# Mutating an antibody Fv against a bacterial helix-turn-helix domain protein

The target is a bacterial helix-turn-helix domain protein: MQGLGAKIRVARKERKLTQAQLAEMVGISRKTLGQIETGTVVDIGIRKVKRVLEILDLELTVRPLGAPPTLEELQRENGLQ

The starting heavy chain (HC) and light chain (LC), each numbered sequentially: VH: QVQLVQSGAEVKKPGSSVKVSCKASGGTRTSSRFSWVRQAPGQGLEWMGWIFTSVGYTNYAQKFQGRVIITADESSNTAYMELNSLKSEDTAVYYCAKRPPSGEGSDFYLVELLGQIWGQGTMVTVSS VL: DIVLTQTPLSLPVSLGDQASISCRSSQSALSSNGVNWFHWYLQKPGQSPKLLIYKASNRFSGVPDRFSGSGSGTDFTLKISRVEAEDLGVYFCSQEGGPPTLTFGAGTKLELK

The predicted pose of the binder on its target:
Amino acid sequence: MQGLGAKIRVARKERKLTQAQLAEMVGISRKTLGQIETGTVVDIGIRKVKRVLEILDLELTVRPLGAPPTLEELQRENGLQ
Amino acid sequence: QVQLVQSGAEVKKPGSSVKVSCKASGGTRTSSRFSWVRQAPGQGLEWMGWIFTSVGYTNYAQKFQGRVIITADESSNTAYMELNSLKSEDTAVYYCAKRPPSGEGSDFYLVELLGQIWGQGTMVTVSS
Amino acid sequence: DIVLTQTPLSLPVSLGDQASISCRSSQSALSSNGVNWFHWYLQKPGQSPKLLIYKASNRFSGVPDRFSGSGSGTDFTLKISRVEAEDLGVYFCSQEGGPPTLTFGAGTKLELK
């Protein structure tokens, strides 16, 4: 939750988009986007999160619950150790 | 694999309009963003604009603002580019492009989609 | 606006030669996460452009390992270790801007001597 919001903010800034611009593209308020980025949003639908990520050229993937990360995954992520 | 198939070549008179289609098929994790790029004969590549088909949001290059209309049909995964008030300078091959499917990412649940894969191109000739 | 300058604009070679193409950007392509928003495409005669290298150095699926990309920030290089006939065509560098836009270099024509 909080980690996802920080990644969204970083990706948005790299695209040189303001919160207002990104929020308009998704169809949410700038306040809601700010809450998503800080991890303080109360309720947001998964479709809207998916649209935020898609505009930022990101795509969600999934992994099996309880599967340990491989060594390559931990090394690639650099921050999970 | 994602494939982009565009509509056929067209010959147009100055002052008319052209509408080119681009249908995407294949791939399980593709961006809904379609970009349009053109290439005049013997010239380089010129970006025209993009659309997100899921929401219909568009962004146009300033050069084409007011003449280009990019639309989409999400259910058929098809984008359209309409260019109005055609001039001889608009003679070009028109390409649609999309992000490639995900291959690697920055973490376990986010994958960055950068770069473009291209349709076969649509030749539009504007002559009197 | 981002301006990409490719050198050389024409590169005559013999088959089996090594080839090197440079691209310089007026604005850094390097993001704060260390990712270069910079790519290489090949356009063979009569065909659409094909993605070769994305994020400066990553070969796209199906691209032979004789192609390699290097560089970061403003200076990028594409190398072909042993040119084959199927490698002939025009090579374009490209940079993605923000807000998302696409910018292309003028192209480098790789052709037989």

Every structure and effect described here is a computed prediction, and none comes from a binding measurement.

## HC Arg29→Tyr / HC Arg33→Met / LC Asn33→Asp

This mutant is expected to be a weaker binder than the starting design. In that design, HC Arg29 and Arg33 of CDR-H1 form salt bridges with target Glu59 and Asp57, and LC Asn33 of CDR-L1 hydrogen-bonds to target Glu14. The mutations remove both positive charges and put an acid near another acid. Any of them could be responsible, and the mutant cannot be placed reliably on the target.

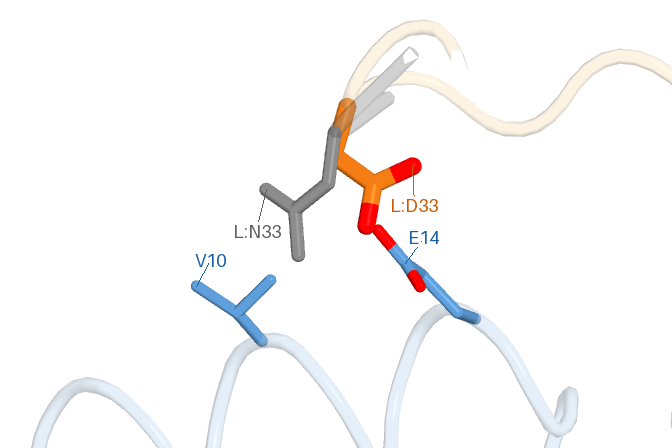
LC Asn33→Asp, overlaid on the earlier pose near target Val10 and Glu14, with the old side chain gray, the new one orange and target residues blue. The close-ups each come from a single predicted structure, whose polar contacts are dashed; the discussion ignores those that don't recur across predictions.

## HC Phe108→Leu

This mutation is predicted to weaken binding. HC Phe108, in CDR-H3, lies against target Pro69, Glu73 and Glu77, and its backbone hydrogen-bonds to Thr61. Branched leucine may fit this surface less well than a flat ring, but the mutant's pose is too uncertain to tell. The starting design stays.

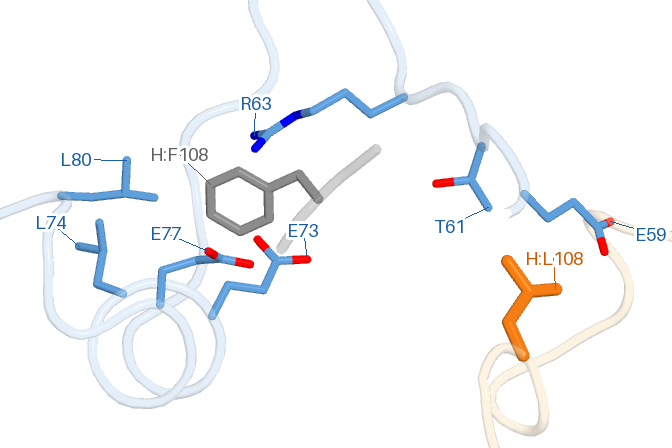
HC Phe108→Leu, overlaid on the earlier pose near target Thr61, Glu73 and Glu77.

## HC Pro100→Ala

Predicted affinity rises, making this the best design so far. Neither residue keeps a steady contact with the target, yet new contacts appear elsewhere: HC Leu113 meets target Glu59, the LC Ser28 backbone hydrogen-bonds to Lys16, and LC Asn33 bonds to the Val10 backbone. Proline restricts backbone geometry, so removing it may let CDR-H3 settle differently.

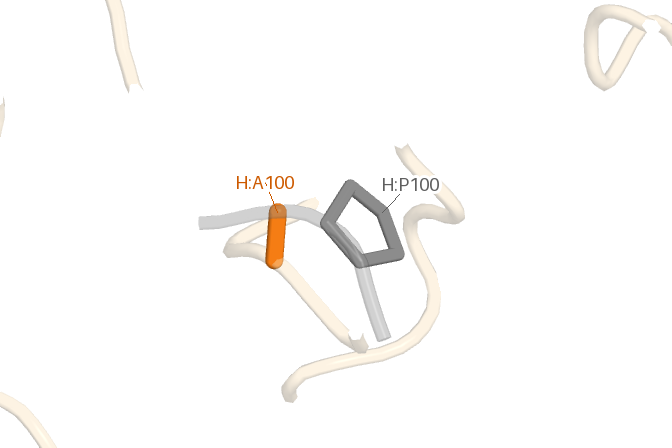
HC Pro100→Ala, with no target residue near enough to draw.

## HC Thr53→Ser

Serine is predicted to be tolerated, without gain, and is not kept. The backbone of HC Thr53, in CDR-H2, hydrogen-bonds to target Glu54, whereas serine makes no lasting contact. The bond from the HC Phe108 backbone to target Thr61 also goes, so neither appears essential here.

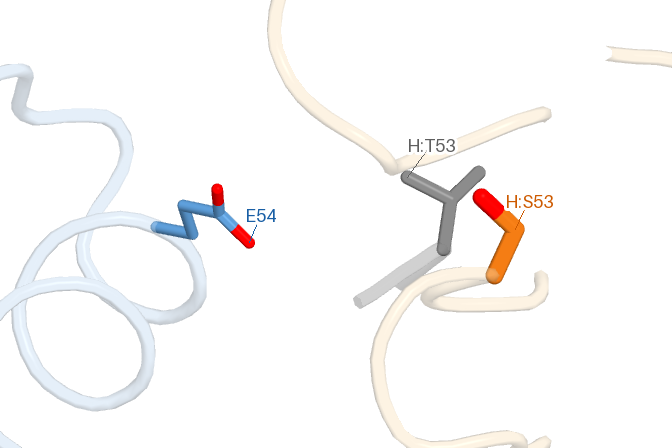
HC Thr53→Ser beside target Glu54.

## HC Arg33→Met / HC Arg99→Gly / LC Pro100→Met

The combination is predicted to be severely damaging and is discarded. HC Arg33 and Arg99 both form salt bridges with target Asp57, while LC Pro100 only grazes target Met25. Stripping Asp57 of these partners is a plausible cause, and glycine may also loosen the base of CDR-H3. With no dependable pose, however, and the mutations made together, the blame cannot be assigned.

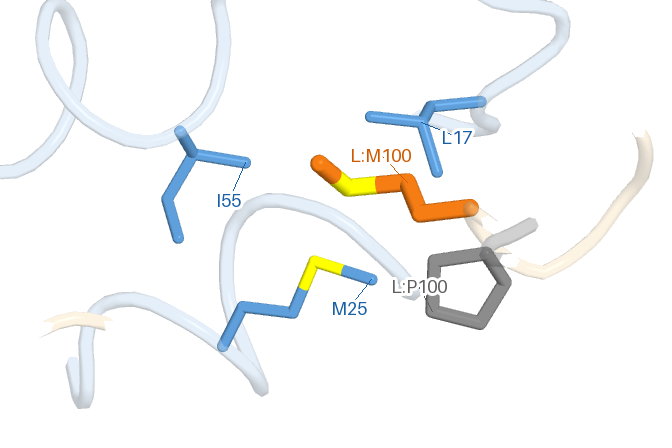
LC Pro100→Met, overlaid on the earlier pose near target Leu17, Met25 and Ile55.

## HC Tyr109→Arg

Arginine is expected to hurt, so tyrosine stays. HC Tyr109, in CDR-H3, rests against target Met1 and Lys7 and hydrogen-bonds to the Gln2 backbone. Arginine keeps only the main-chain bond with target Thr61, and neighbouring HC Phe108 loses its own bond to that residue. A ring probably suits the greasy stretches of methionine and lysine better than a positive side chain, which Lys7 may repel.

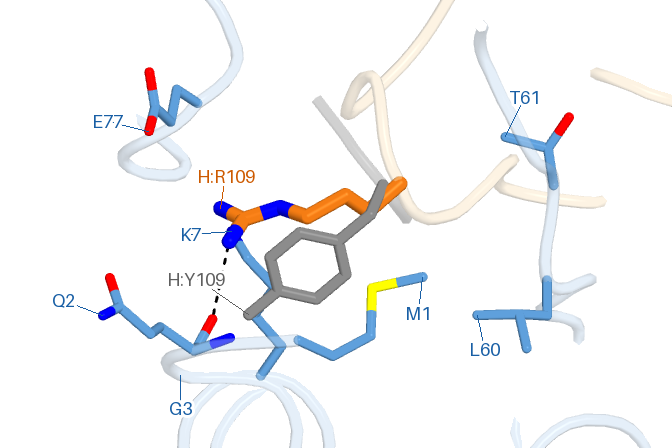
HC Tyr109→Arg among target Met1, Gln2, Lys7 and Thr61.

## LC Val35→His

Histidine is predicted to strengthen binding and is carried forward. Valine at this CDR-L1 position merely touches target Glu14, while histidine also hydrogen-bonds to it, as LC Ser31 and Asn33 now do. The light chain gives up bonds to target Lys16 and to the backbones of Val10 and Glu14. Surrounding the carboxylate with donors seems to outweigh those losses.

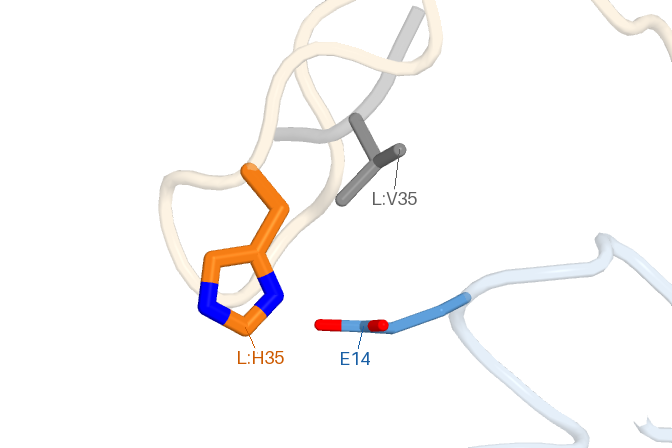
LC Val35→His beside target Glu14.

## HC Val55→Thr

Predicted affinity falls sharply, and valine is retained. HC Val55, in CDR-H2, leans on target Arg51. Threonine has nearly the same shape, with a hydroxyl in place of a methyl. The mutant has no trustworthy pose, and the contacts do not explain so large an effect.

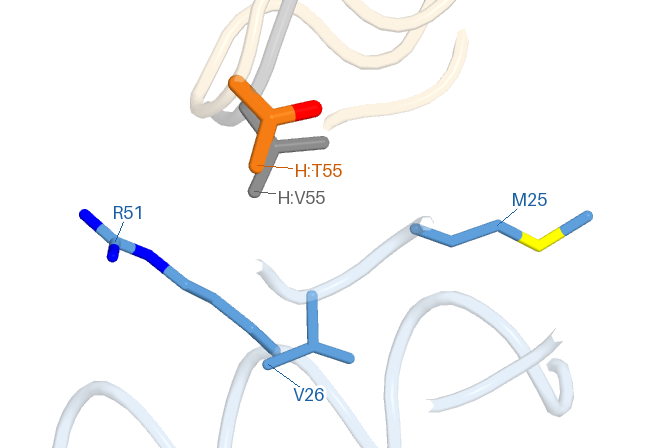
HC Val55→Thr, overlaid on the earlier pose near target Met25, Val26 and Arg51.

## HC Phe52→Leu

Leucine is expected neither to help nor to hurt, and is not adopted. Like phenylalanine, it sits against target Glu54 and Ile55, suggesting that hydrophobic bulk suffices at this CDR-H2 position. HC Trp50, Tyr57 and Tyr109 gain contacts, while HC Ser54 and LC Asn33 lose hydrogen bonds to target Glu54 and Glu14, respectively.

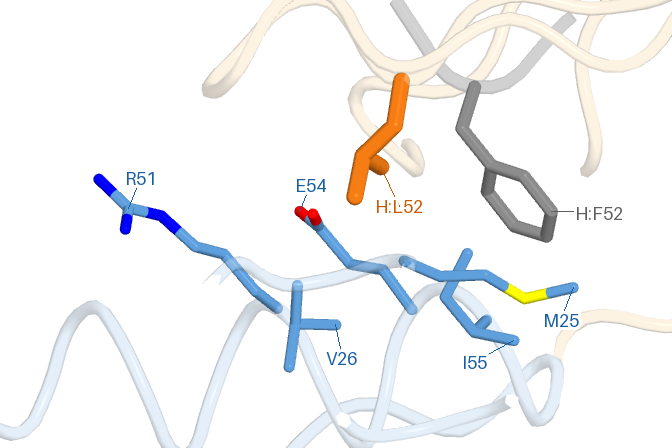
HC Phe52→Leu near target Glu54 and Ile55.

## HC Phe52→Leu / HC Phe108→Met / HC Leu114→Tyr

This mutant is expected to be a much weaker binder and is dropped. HC Leu52 touches target Ile55 but not Glu54, and HC Met108 preserves the contacts with Pro69 and Glu73. HC Leu114 lies against target Asp57, whereas tyrosine only brushes Glu14. HC Leu113 also loses touch with target Glu59. Because Phe52→Leu alone is tolerated, suspicion falls on the other mutations or their combination, perhaps through tyrosine disturbing the end of CDR-H3.

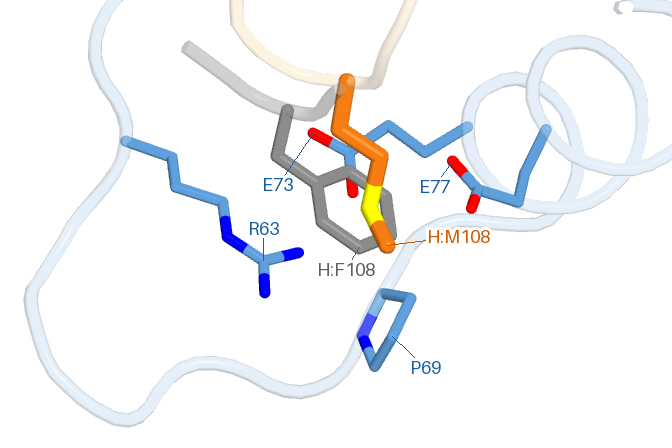
HC Phe108→Met near target Arg63, Pro69, Glu73 and Glu77.

## HC Thr30→Tyr

This mutation is predicted to be damaging and is left behind. HC Thr30, in CDR-H1, makes only glancing contact with target Glu54 and Glu59, and the larger tyrosine finds no steady partner. So small a change in contacts does not account for the result.

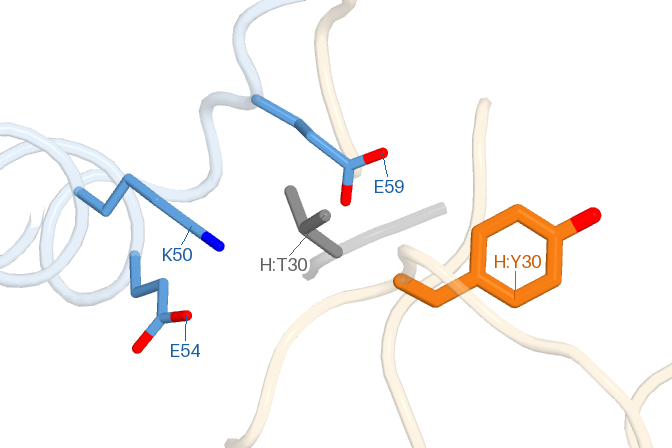
HC Thr30→Tyr near target Lys50, Glu54 and Glu59.

## HC Phe108→Ala / LC Gly98→Ser / LC Pro100→Leu

Together these mutations are expected to help, and the mutant becomes the best design so far. HC Ala108 gives up the ring's contacts with target Pro69 and Glu73 and just skims Thr61. In CDR-L3, glycine and proline scarcely reach the target, but LC Ser98 lies against Lys16 and hydrogen-bonds to its backbone, while LC Leu100 nestles among Arg15, Leu17 and Met25. A better-filled CDR-L3 contact could explain the gain, although no mutation is tested alone.

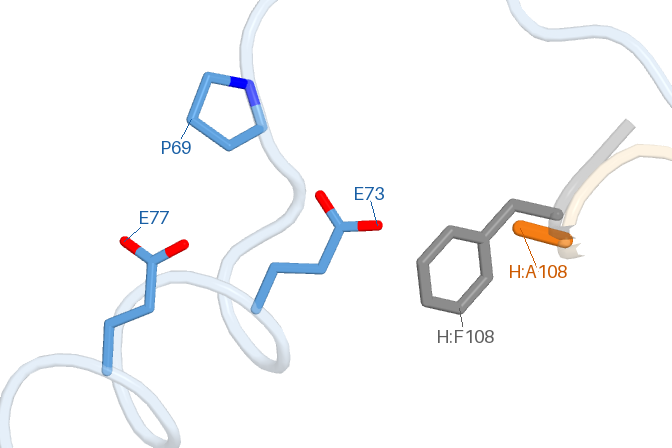
HC Phe108→Ala near target Pro69, Glu73 and Glu77.

## HC Val55→Thr

This time threonine is predicted to be advantageous, and it is kept. Where valine touches target Arg51, threonine hydrogen-bonds to the Met25 backbone and contacts Val26. HC Phe52 gains target Val26 and Arg51, and HC Trp50 gains Ile55, although HC Ser54 loses its bond to Glu54.

The backgrounds for the two attempts differ only by the preceding triple mutation. That change may position CDR-H2 so that the hydroxyl can find a partner, though the earlier mutant's uncertain pose prevents a direct comparison.

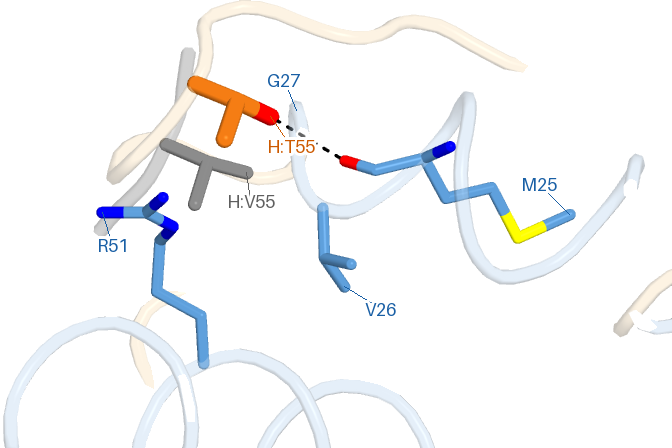
HC Val55→Thr near target Met25, Val26, Gly27 and Arg51.

## LC Ser98→Tyr

Predicted affinity holds about level, so serine stays. Tyrosine spreads across target Lys16, Leu17 and Gln21 and hydrogen-bonds to Gln21. It forfeits serine's bond to the Lys16 backbone, and HC Trp50 loses contact with target Met25. The gains and losses appear to cancel.

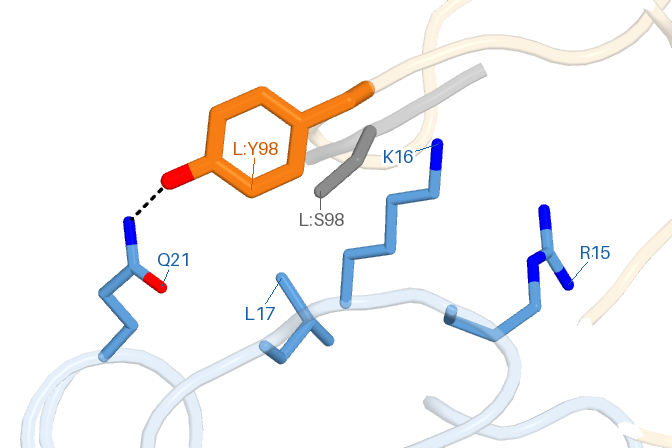
LC Ser98→Tyr near target Lys16, Leu17 and Gln21.

## HC Ser54→Ala

Alanine is predicted to be tolerated but brings no benefit and is not kept. Both residues touch target Arg51, and the serine no longer hydrogen-bonds to Glu54 in this background, so its hydroxyl seems dispensable. A contact between HC Glu104 and target Glu72 also disappears.

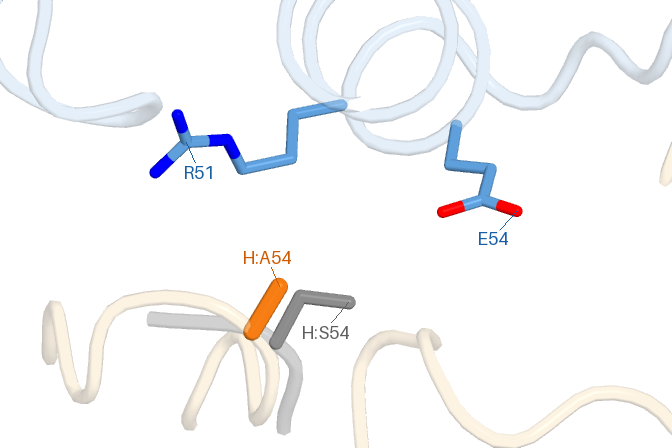
HC Ser54→Ala near target Arg51 and Glu54.

## LC Ser31→Lys

Lysine is predicted to weaken binding and is rejected. LC Ser31 hydrogen-bonds to target Glu14. Lysine still touches that acid but forms no salt bridge with it, and brings its charge close to target Lys16. LC His35 also loses close packing with Glu14. Repulsion and crowding probably outweigh a regained salt bridge between HC Arg29 and target Glu59.

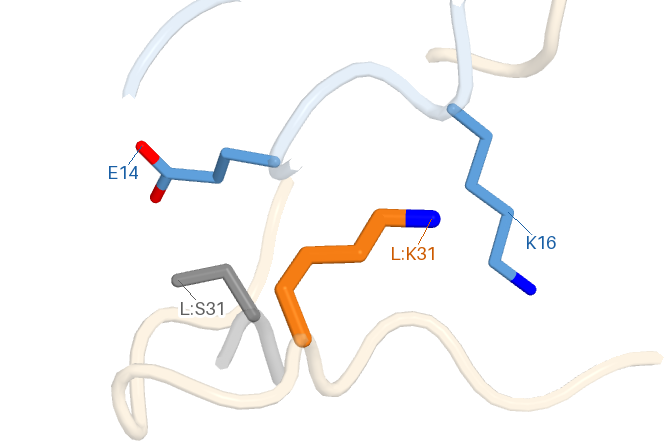
LC Ser31→Lys near target Glu14 and Lys16.

## The resulting design and what the target wants

The best design overall carries HC Val55→Thr / HC Pro100→Ala / HC Phe108→Ala / LC Val35→His / LC Gly98→Ser / LC Pro100→Leu. It is expected to be a much stronger binder than the start, and its interface is modelled with confidence.

Its sequence is: VH: QVQLVQSGAEVKKPGSSVKVSCKASGGTRTSSRFSWVRQAPGQGLEWMGWIFTSTGYTNYAQKFQGRVIITADESSNTAYMELNSLKSEDTAVYYCAKRAPSGEGSDAYLVELLGQIWGQGTMVTVSS VL: DIVLTQTPLSLPVSLGDQASISCRSSQSALSSNGHNWFHWYLQKPGQSPKLLIYKASNRFSGVPDRFSGSGSGTDFTLKISRVEAEDLGVYFCSQEGSPLTLTFGAGTKLELK

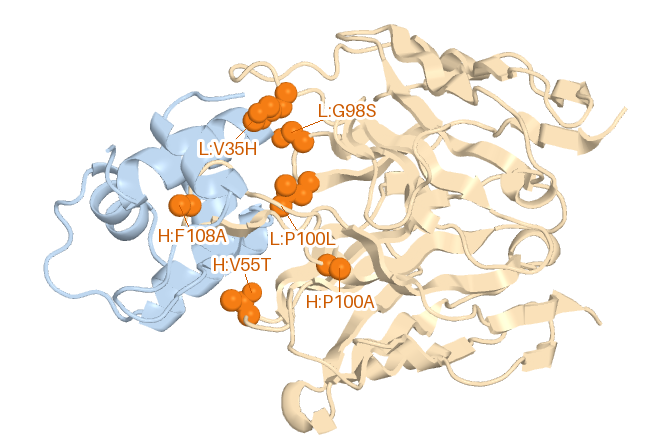
The whole final complex, with the target pale blue, the binder pale orange and side chains that differ from the start as orange spheres.

The predictions favor a CDR-H3 that pairs with the target's main chain, with HC Tyr109, Val111 and Leu113 bonding to Thr61, Glu59 and Asp57. Along this stretch, HC Leu110 supplies a hydrophobic side chain for target Leu4, Leu53 and Leu60, the Tyr109 ring covers Met1 and Lys7, and HC Asp107 offers Lys7 an acid.

They also favor positive partners for target Asp57, at HC Arg33 and Arg99, and neutral hydrogen-bond donors around target Glu14, at LC Ser31, His35 and Trp37. The target surface spanning Leu17, Met25, Val26 and Ile55 suits hydrophobic residues such as HC Trp50, HC Phe52 and LC Leu100. Small hydroxyl side chains at LC 98 and HC 55 reach the target backbone, though threonine at HC 55 is favored only alongside the triple mutation that precedes its adoption.

The predictions argue against positive residues at HC 109 and LC 31, near target lysines, and against tyrosine at HC 30 or leucine at HC 108. Combinations that remove the arginines facing target Asp57, or put tyrosine at HC 114, are also best avoided, although their individual effects remain unresolved.